# Supplementary Note: Stepwise redesign of a nanobody against CutA from Crateriforma

The target was the divalent-cation tolerance protein CutA from Crateriforma, possibly a single domain of it. CutA proteins are widespread and are named for their link to tolerance of divalent metal ions.

Target sequence: MNNSVAAMVQVVTTVETSEQSEQLAGQLLDARLAACIQVDGPIRSHYVWKETRQSANEYRLVIKTRSELTESLVRRLSEIHPYETPEILVTPVIWAAKDYLAWVREQTDGA

The binder was a nanobody, a single antibody domain that usually contacts its target through three loops, CDR1 to CDR3. Residues are numbered sequentially along each chain.

Starting binder sequence: QVQLVETGGGLVQAGGSLRLSCATSGFTFRIGLVGWYRQAPGKERELVASINKNGFPMYADSVKGRFTISRDNAKNTISLEMNSLKPDDTAVYYCNIKEGPKGRDSNWGQGTQVTVSS

Modelled complex:
Amino acid sequence: MNNSVAAMVQVVTTVETSEQSEQLAGQLLDARLAACIQVDGPIRSHYVWKETRQSANEYRLVIKTRSELTESLVRRLSEIHPYETPEILVTPVIWAAKDYLAWVREQTDGA
Amino acid sequence: QVQLVETGGGLVQAGGSLRLSCATSGFTFRIGLVGWYRQAPGKERELVASINKNGFPMYADSVKGRFTISRDNAKNTISLEMNSLKPDDTAVYYCNIKEGPKGRDSNWGQGTQVTVSS
Repeated sequence: MNNSVAAMVQVVTTVETSEQSEQLAGQLLDARLAACIQVDGPIRSHYVWKETRQSANEYRLVIKTRSELTESLVRRLSEIHPYETPEILVTPVIWAAKDYLAWVREQTDGA
Repeated sequence: QVQLVETGGGLVQAGGSLRLSCATSGFTFRIGLVGWYRQAPGKERELVASINKNGFPMYADSVKGRFTISRDNAKNTISLEMNSLKPDDTAVYYCNIKEGPKGRDSNWGQGTQVTVSS
């Protein structure tokens, strides 16, 4: 592992309902796969599906965890996600405040 | 073409149980989110339970611990076991399948009435 590997990541996904977002957040926190999950919504999503323009309200989850848990988190999220083809995007965090990062590590210890 | 037919509704006393079933044809369970919704008079249709392509269920808080959703790919059926029924569970129950990000290729059954009396 070289020095360019980020210490933590943000993972973004979306779901149809606020209740689904709460259930996903609970599952991930209970498994200690994330330190914090922020839920945003409703947001308006525009996309093309089967050559037809679609739009829909969604709820966005922004998930904070340490980089070492990326594979486990993505695997679990894919396993429990209500969508057939979910948006799951991982972004490295290039900088985090020292005390915040320590807290993230504590909250995900034992995952 | 996907077709959905609900059965198993009826009148039941509070505390009782019912099992709803949804027969599907043309539906591929490996690629669809499937679920049960209900609509009481004067209210909007609400999600009761869903089960994803991997068999993971999700439940509305109001039914958690009392209802169980399952899917049987061999029989092309989606089931909802409803236990400890309450008058507040009275509604028309609809079977649904959704494909893609938001289910724009959604199909609904005709609905089955569930009535819970005290």

The structures and binding effects described here were all computed, not measured, and whether any design truly binds is unknown.

The modelled site on CutA combined a helix carrying Gln20, Gln23, Leu24 and Gln27, a second helix ending near Ile80, the loop from His81 to Glu84, and a strand surface with Tyr47, Trp49 and Glu58. In the starting binder, CDR1 lay against Pro82 and Glu84, and CDR2 covered the helices. CDR3 reached the strands, with charged side chains facing Glu16 and Lys50. Each design below was compared with the current lead, the best binder so far.

## 1. Leu33Phe + Asn52Arg + Met58Ala

What Leu33Phe + Asn52Arg + Met58Ala did to predicted binding was weaken it, by a large margin, so the starting binder remained the current lead. There, Leu33 in CDR1 packed on target Pro82. In CDR2, the Asn52 side chain hydrogen-bonded to the backbone of Glu79 and His81, while Met58 covered Gln20, Gln23 and Leu24. The new model was too uncertain to show replacement contacts. Alanine's small size may have left the helix poorly covered, but the swaps were not separated.

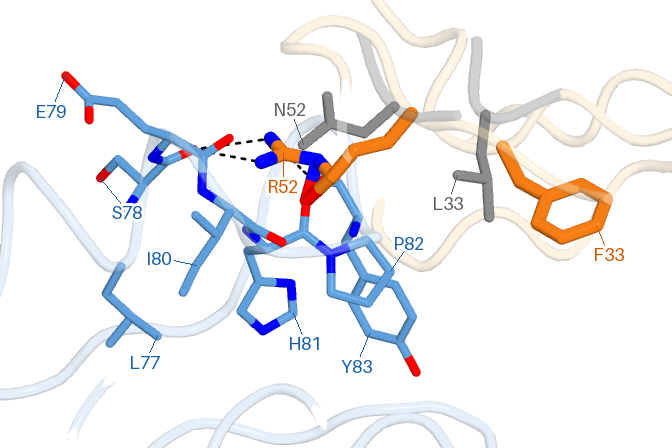
Close-up of Asn52Arg and Leu33Phe near target residues Glu79, His81 and Pro82, with the old side chains in gray, the new ones in orange and the target in blue. In every panel, a dashed line is a polar contact in that particular model; the text goes by what most predictions agree on, which may be fewer bonds.

## 2. Ile31Lys + Asn52Ile

Here is what Ile31Lys + Asn52Ile did to this binder, by prediction: it lowered affinity sharply, and neither swap was kept. Ile31 in CDR1 had packed on target Glu84, and Asn52 had held the backbone of Glu79 and His81. No trustworthy arrangement emerged for the new side chains. Isoleucine cannot hydrogen-bond through its side chain, which may have cost the CDR2 anchor. Lysine's charge complements Glu84, yet it did not rescue the pair.

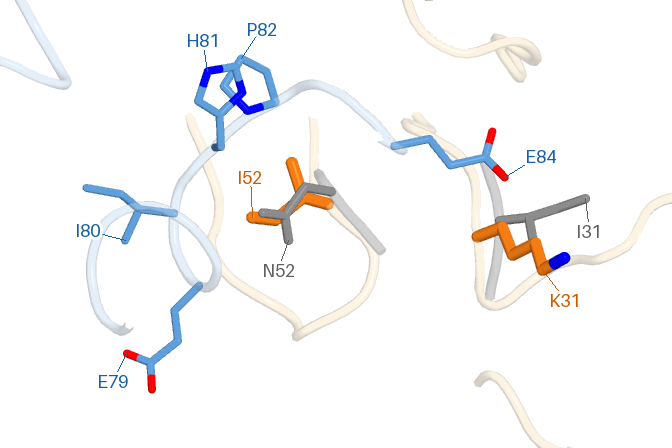
Close-up of Asn52Ile and Ile31Lys near target residues Glu79, His81 and Glu84.

## 3. Ile31Leu + Glu99Trp

It would seem that Ile31Leu + Glu99Trp left computed affinity for the target higher, and the pair became the current lead. Leu31 kept the packing on target Glu84. In CDR3, Glu99 had formed a salt bridge with Lys50, whereas Trp99 made only a marginal contact with Glu84. Nearby, the backbone of Gly100 gained a hydrogen bond to Glu84, and Lys102 packed on Ser45 and Tyr83. The lost salt bridge was perhaps affordable because binder Asp105 still paired with Lys50.

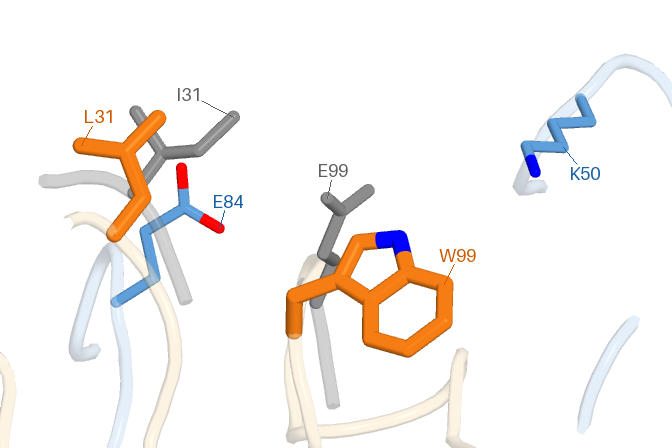
Close-up of Ile31Leu and Glu99Trp near target residues Lys50 and Glu84.

## 4. Leu33Pro + Asn52His + Pro101Phe

What Leu33Pro + Asn52His + Pro101Phe did to predicted binding was weaken it greatly, and the current lead stood. In that lead, Leu33 packed on target Pro82, the Asn52 side chain bonded to the backbone of Glu79, Ile80 and His81, and Pro101 in CDR3 packed on Trp49. The altered binder could not be placed with confidence. Histidine is bulkier than asparagine and may have fitted poorly against that backbone, though either other swap could also be to blame.

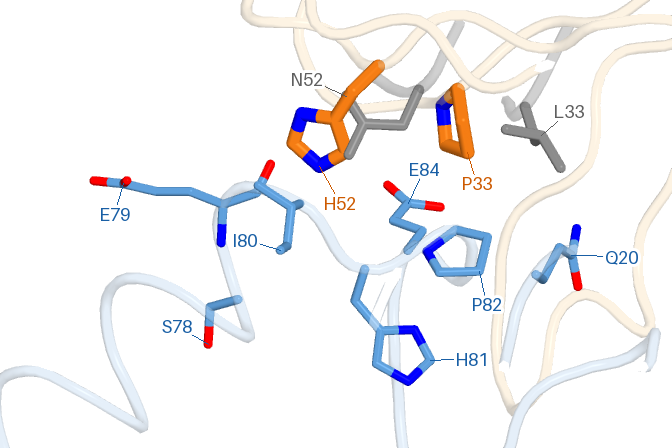
Close-up of Asn52His and Leu33Pro near target residues Glu79, Ile80, His81 and Pro82.

## 5. Leu33Ile + Lys53Arg + Tyr59Glu

Here is what Leu33Ile + Lys53Arg + Tyr59Glu did to this binder, in the model: it lowered affinity by a wide margin, and the lead was unchanged. Ile33 still packed on target Pro82 and added Tyr83. Arg53 in CDR2 kept its side-chain hydrogen bond to the backbone of Glu84 and packed there too. Residue 59 bonded to Gln23 through its own backbone, and that bond survived. Asn52 lost its bond to the backbone of Ile80, but the contacts as a whole do not explain so large a drop.

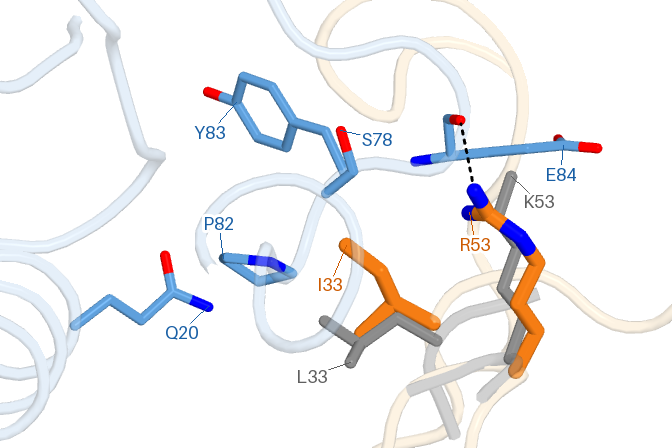
Close-up of Leu33Ile and Lys53Arg near target residues Pro82, Tyr83 and Glu84.

## 6. Leu33Glu + Gly100Val

It would seem that Leu33Glu + Gly100Val left predicted affinity for the target far lower, and neither swap was carried forward. Leu33 had packed on target Pro82, and the backbone of Gly100 had hydrogen-bonded to Glu84. Neither contact could be followed, since the new complex was not modelled reliably. A charged glutamate probably suits the nonpolar surface of Pro82 less well than leucine, but the part played by Val100 remains open.

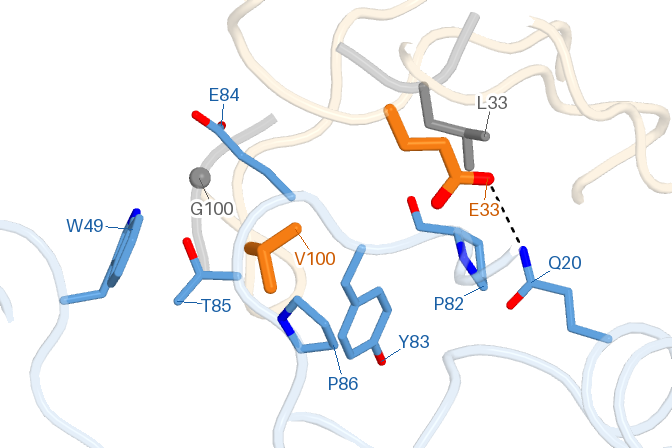
Close-up of Leu33Glu and Gly100Val near target residues Pro82 and Glu84.

## 7. Asn54Phe + Met58Leu

What Asn54Phe + Met58Leu did to modelled binding was weaken it, again heavily, so the lead kept its CDR2. The Asn54 side chain had bonded to the backbone of target Glu79; Phe54 packed on that residue instead. Met58 had packed on Gln23 and Leu24, and Leu58 kept only Gln23. Phenylalanine's side chain cannot form the hydrogen bond that asparagine made, a likely part of the cost.

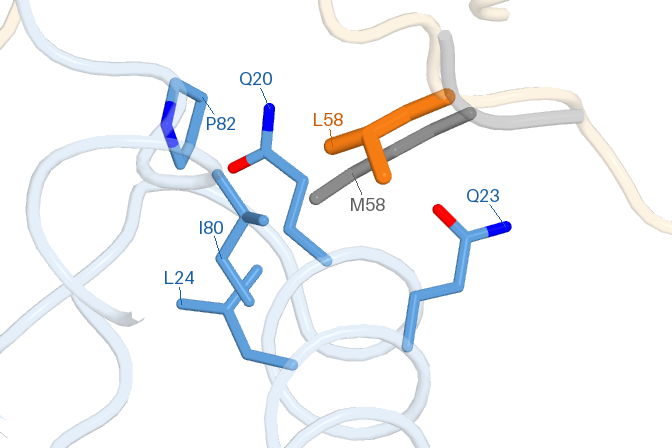
Close-up of Met58Leu near target residues Gln23 and Leu24.

## 8. Phe56Ile + Tyr59Met + Gly100Asp

Here is what Phe56Ile + Tyr59Met + Gly100Asp did to this binder, as computed: it lowered affinity plainly, and the current lead was retained. Ile56 in CDR2 still packed on target Ile80, and the backbone of Met59 still bonded to Gln23. Asp100 in CDR3 gave up the backbone bond to Glu84 for a hydrogen bond to Tyr47 and packing on Tyr47 and Trp49. Elsewhere, Met58 exchanged Gln23 for Pro82, and Asn52 lost Ile80. Isoleucine's lack of an aromatic ring may have mattered at 56, but the swaps cannot be ranked.

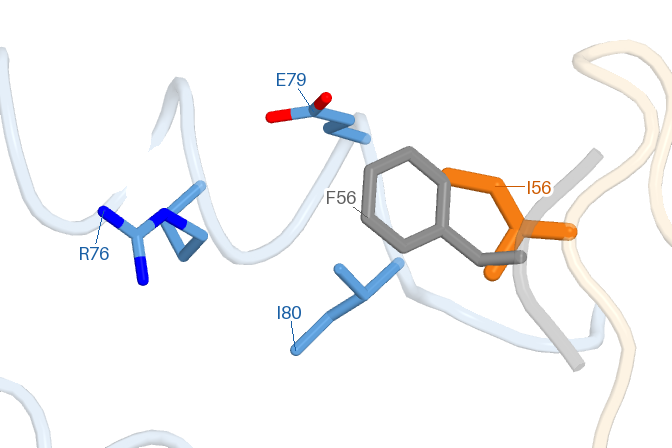
Close-up of Phe56Ile near target residues Arg76, Glu79 and Ile80.

## 9. Leu31Thr + Phe56Glu + Lys98Arg

It would seem that Leu31Thr + Phe56Glu + Lys98Arg left expected affinity for the target much lower, and all three swaps were dropped. Leu31 had packed on target Glu84, Phe56 on Ile80, and Lys98 in CDR3 had formed a salt bridge with Glu16. The model gave no dependable view of what replaced them. Arg98 preserved the positive charge, so a likelier weakness was charged Glu56 facing greasy Ile80, though this was not isolated.

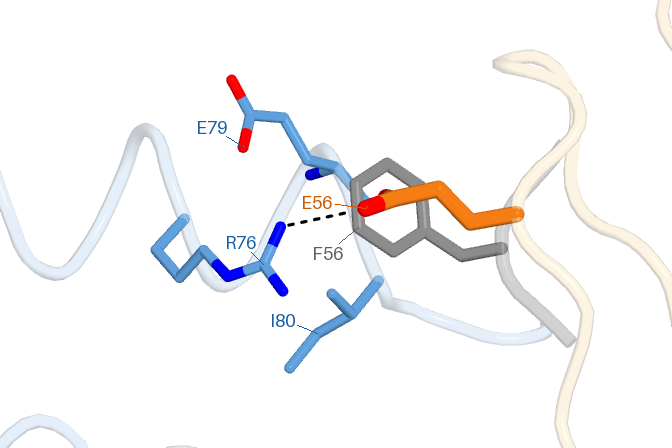
Close-up of Phe56Glu near target residues Arg76, Glu79 and Ile80.

## 10. Phe56Trp + Gly103Val + Arg104Gln

What Phe56Trp + Gly103Val + Arg104Gln did to predicted binding was leave it about as it was, and the current lead was not replaced. Trp56 packed on target Gln27, Glu79 and Ile80, where Phe56 had packed on Ile80. Val103 in CDR3 packed on Tyr83, which Gly103 had scarcely met. Gln104 kept the packing on Trp49 but lost Arg104's hydrogen bond to Gln54. The larger side chains at 56 and 103 may have offset that loss.

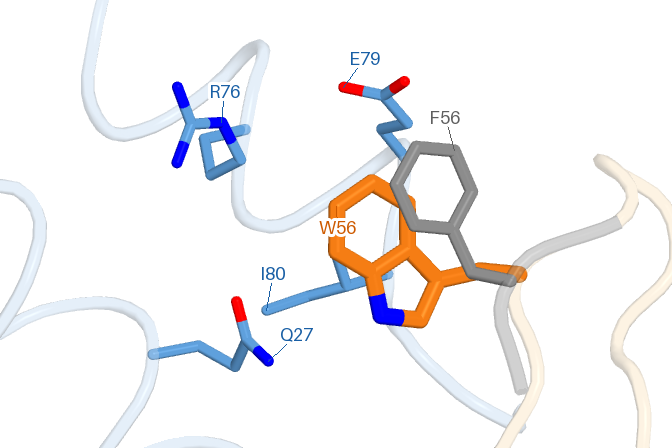
Close-up of Phe56Trp near target residues Gln27, Glu79 and Ile80.

## 11. Leu31Thr + Asp105Glu

Here is what Leu31Thr + Asp105Glu did to this binder, by prediction: it raised affinity, and both swaps entered the current lead. Thr31 kept the packing on target Glu84 and added a hydrogen bond to it. In CDR3, Glu105 kept the hydrogen bond to Trp49 and the salt bridge with Lys50 that Asp105 had made. Glutamate carries the same charge on a longer side chain, which may suit Lys50, but the gain belongs to the pair.

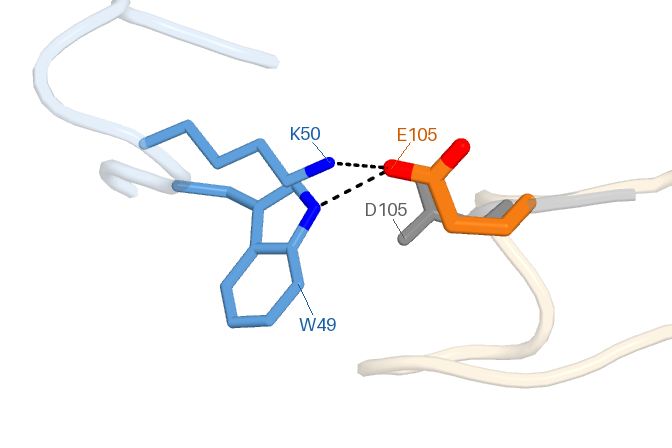
Close-up of Asp105Glu near target residues Trp49 and Lys50.

## 12. Asn54Asp + Phe56Tyr

It would seem that Asn54Asp + Phe56Tyr left modelled affinity for the target lower, and the lead stayed as it was. Asn54's side chain had bonded to the backbone of target Ser78 and Glu79, and Asp54 made only glancing contact with them. Tyr56 kept the packing on Gln27 and Ile80 and gained a hydrogen bond to Gln27. Lys53 lost its bond to the backbone of Glu84. Placing a negative charge beside Glu79 was a plausible drawback.

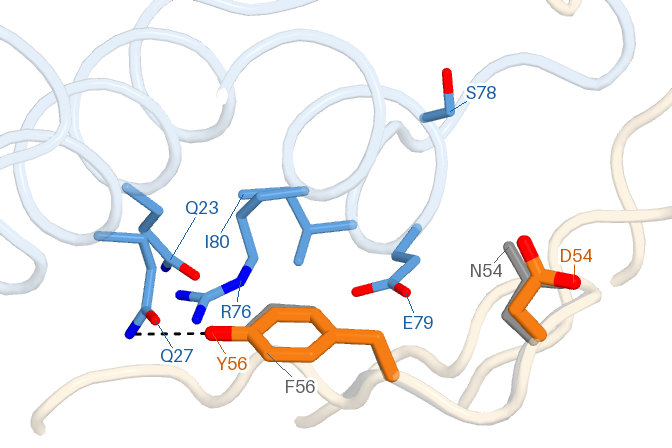
Close-up of Phe56Tyr and Asn54Asp near target residues Gln27, Ser78, Glu79 and Ile80.

## 13. Thr31Leu + Gly32Ala + Gly103Asn

What Thr31Leu + Gly32Ala + Gly103Asn did to computed binding was strengthen it, and the trio became the current lead. Leu31 gave up threonine's hydrogen bond to target Glu84 but still packed there. Residue 32 in CDR1 had no steady target contact before or after. Asn103 packed on Tyr83, which Gly103 had hardly reached. The added side chain at 103 may have helped, although Val103 had made similar packing without an overall gain in its own combination.

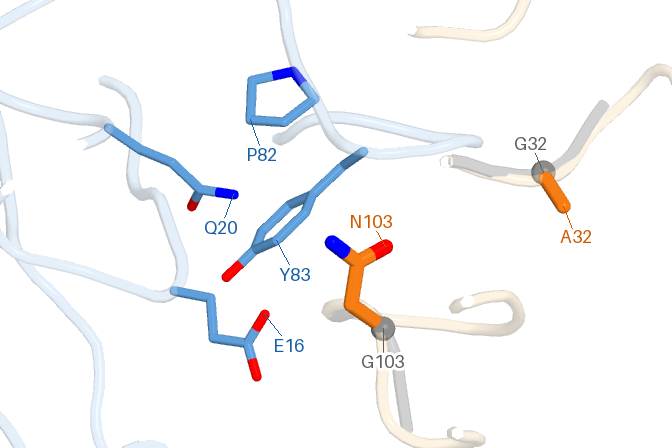
Close-up of Gly103Asn and Gly32Ala near target residues Glu16, Pro82 and Tyr83.

## 14. Leu33Arg + Arg104Lys + Glu105Asp

Here is what Leu33Arg + Arg104Lys + Glu105Asp did to this binder, in the model: it lowered affinity severely, and nothing was carried forward. Arg33 packed on target Pro82 and Glu84, formed a salt bridge with Glu84 and bonded to the backbone of His81. Lys104 kept the bond to Gln54, and Asp105 kept its links to Trp49 and Lys50. Yet the whole pose shifted: Leu31 left Glu84, and Asn52 lost the backbone of Ile80 and His81. Arginine's greater size may have disturbed these neighbours.

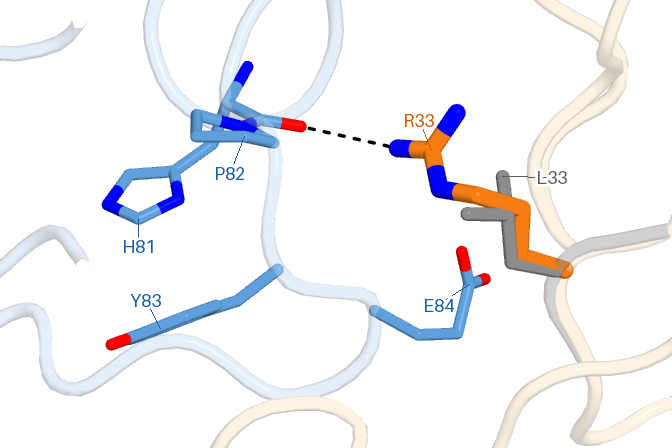
Close-up of Leu33Arg near target residues His81, Pro82 and Glu84, with the old binder laid onto the new pose.

## 15. Lys53Phe + Asn103Thr

It would seem that Lys53Phe + Asn103Thr left predicted affinity for the target far lower, and the lead was untouched. Lys53's side chain had bonded to the backbone of target Glu84 and packed on that residue; Phe53 packed on Tyr83 and Glu84 without the bond. Thr103 kept the packing on Tyr83 and gained a hydrogen bond to Glu16. In CDR3, Arg104 lost Gln54 and Glu105 lost its bond to Trp49. Replacing lysine's positive charge beside Glu84 with a neutral ring was probably unhelpful.

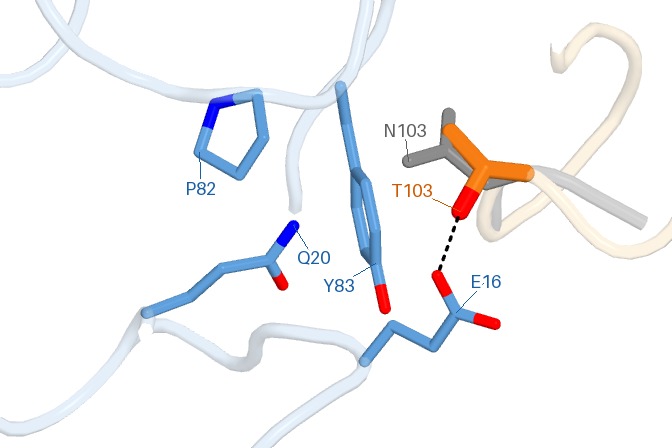
Close-up of Asn103Thr near target residues Glu16 and Tyr83.

## 16. Phe56Leu + Lys102Gly + Glu105Tyr

What Phe56Leu + Lys102Gly + Glu105Tyr did to expected binding was weaken it drastically, and the current lead held. Phe56 had packed on target Gln27 and Ile80. Lys102 had packed on Ser45, Tyr47, Glu58 and Tyr83 and formed a salt bridge with Glu58, while Glu105 had bonded to Trp49 and paired with Lys50. The new contacts could not be resolved. Glycine and tyrosine lack the charges for those two salt bridges, a reasonable explanation for at least part of the loss.

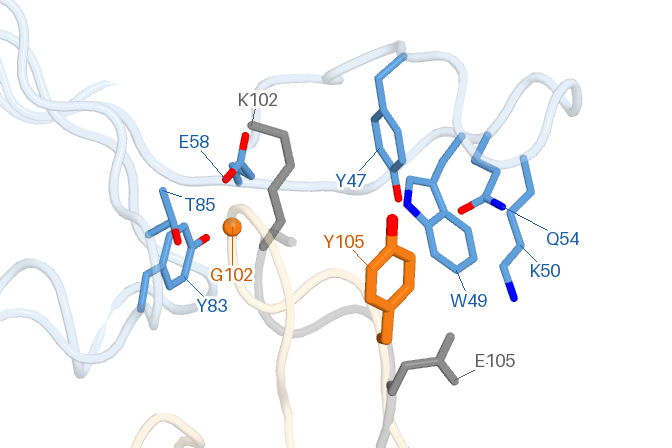
Close-up of Lys102Gly and Glu105Tyr near target residues Trp49, Lys50 and Glu58.

## The best design and what this target wants

The best design was the one reached with Thr31Leu + Gly32Ala + Gly103Asn. It was predicted to bind far better than the starting binder, from which it differed by Ile31Leu, Gly32Ala, Glu99Trp, Gly103Asn and Asp105Glu.

Final binder sequence: QVQLVETGGGLVQAGGSLRLSCATSGFTFRLALVGWYRQAPGKERELVASINKNGFPMYADSVKGRFTISRDNAKNTISLEMNSLKPDDTAVYYCNIKWGPKNRESNWGQGTQVTVSS

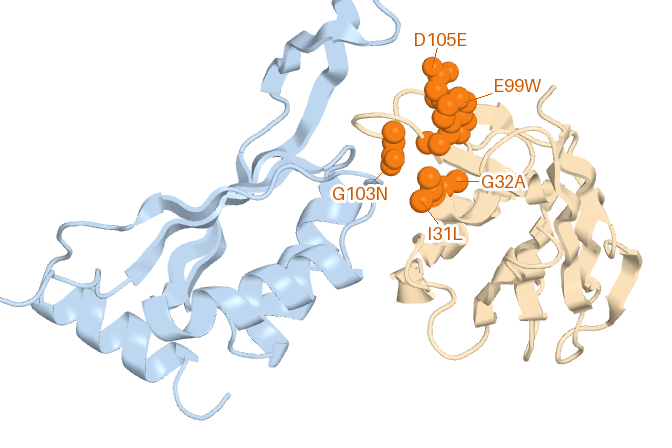
The whole final complex, with the target in pale blue, the binder in pale orange and the side chains that differ from the start as orange spheres.

The predictions favored a compact nonpolar side chain at binder position 33, against target Pro82. Leucine was never bettered there, and bulky, charged or proline replacements all sat in much weaker combinations. Position 31 was more tolerant: leucine and threonine both appeared in improved designs beside Glu84.

In CDR2, the predictions favored asparagine at 52 and 54, where the side chains held the backbone around Ser78 to His81. They also favored lysine at 53 by Glu84 and methionine at 58 over the Gln20 and Gln23 helix. An aromatic residue looked the safest choice at 56, since tryptophan came through in a neutral combination, while glutamate, isoleucine and leucine all fell in weaker ones.

In CDR3, charge matching stood out: Lys98 with Glu16, Lys102 with Glu58, and an acidic residue at 105 with Lys50. Glutamate at 105 appeared in a gain, and its return to aspartate in a loss, both alongside other swaps. Glycine at 100 kept a backbone bond to Glu84, and asparagine at 103 lay against Tyr83.

What the predictions advised against was a charge facing Pro82 or Ile80, loss of the CDR2 asparagines, and removal of the CDR3 charges. Because every design combined several swaps, these remain preferences of position and chemistry, not proven effects of single residues.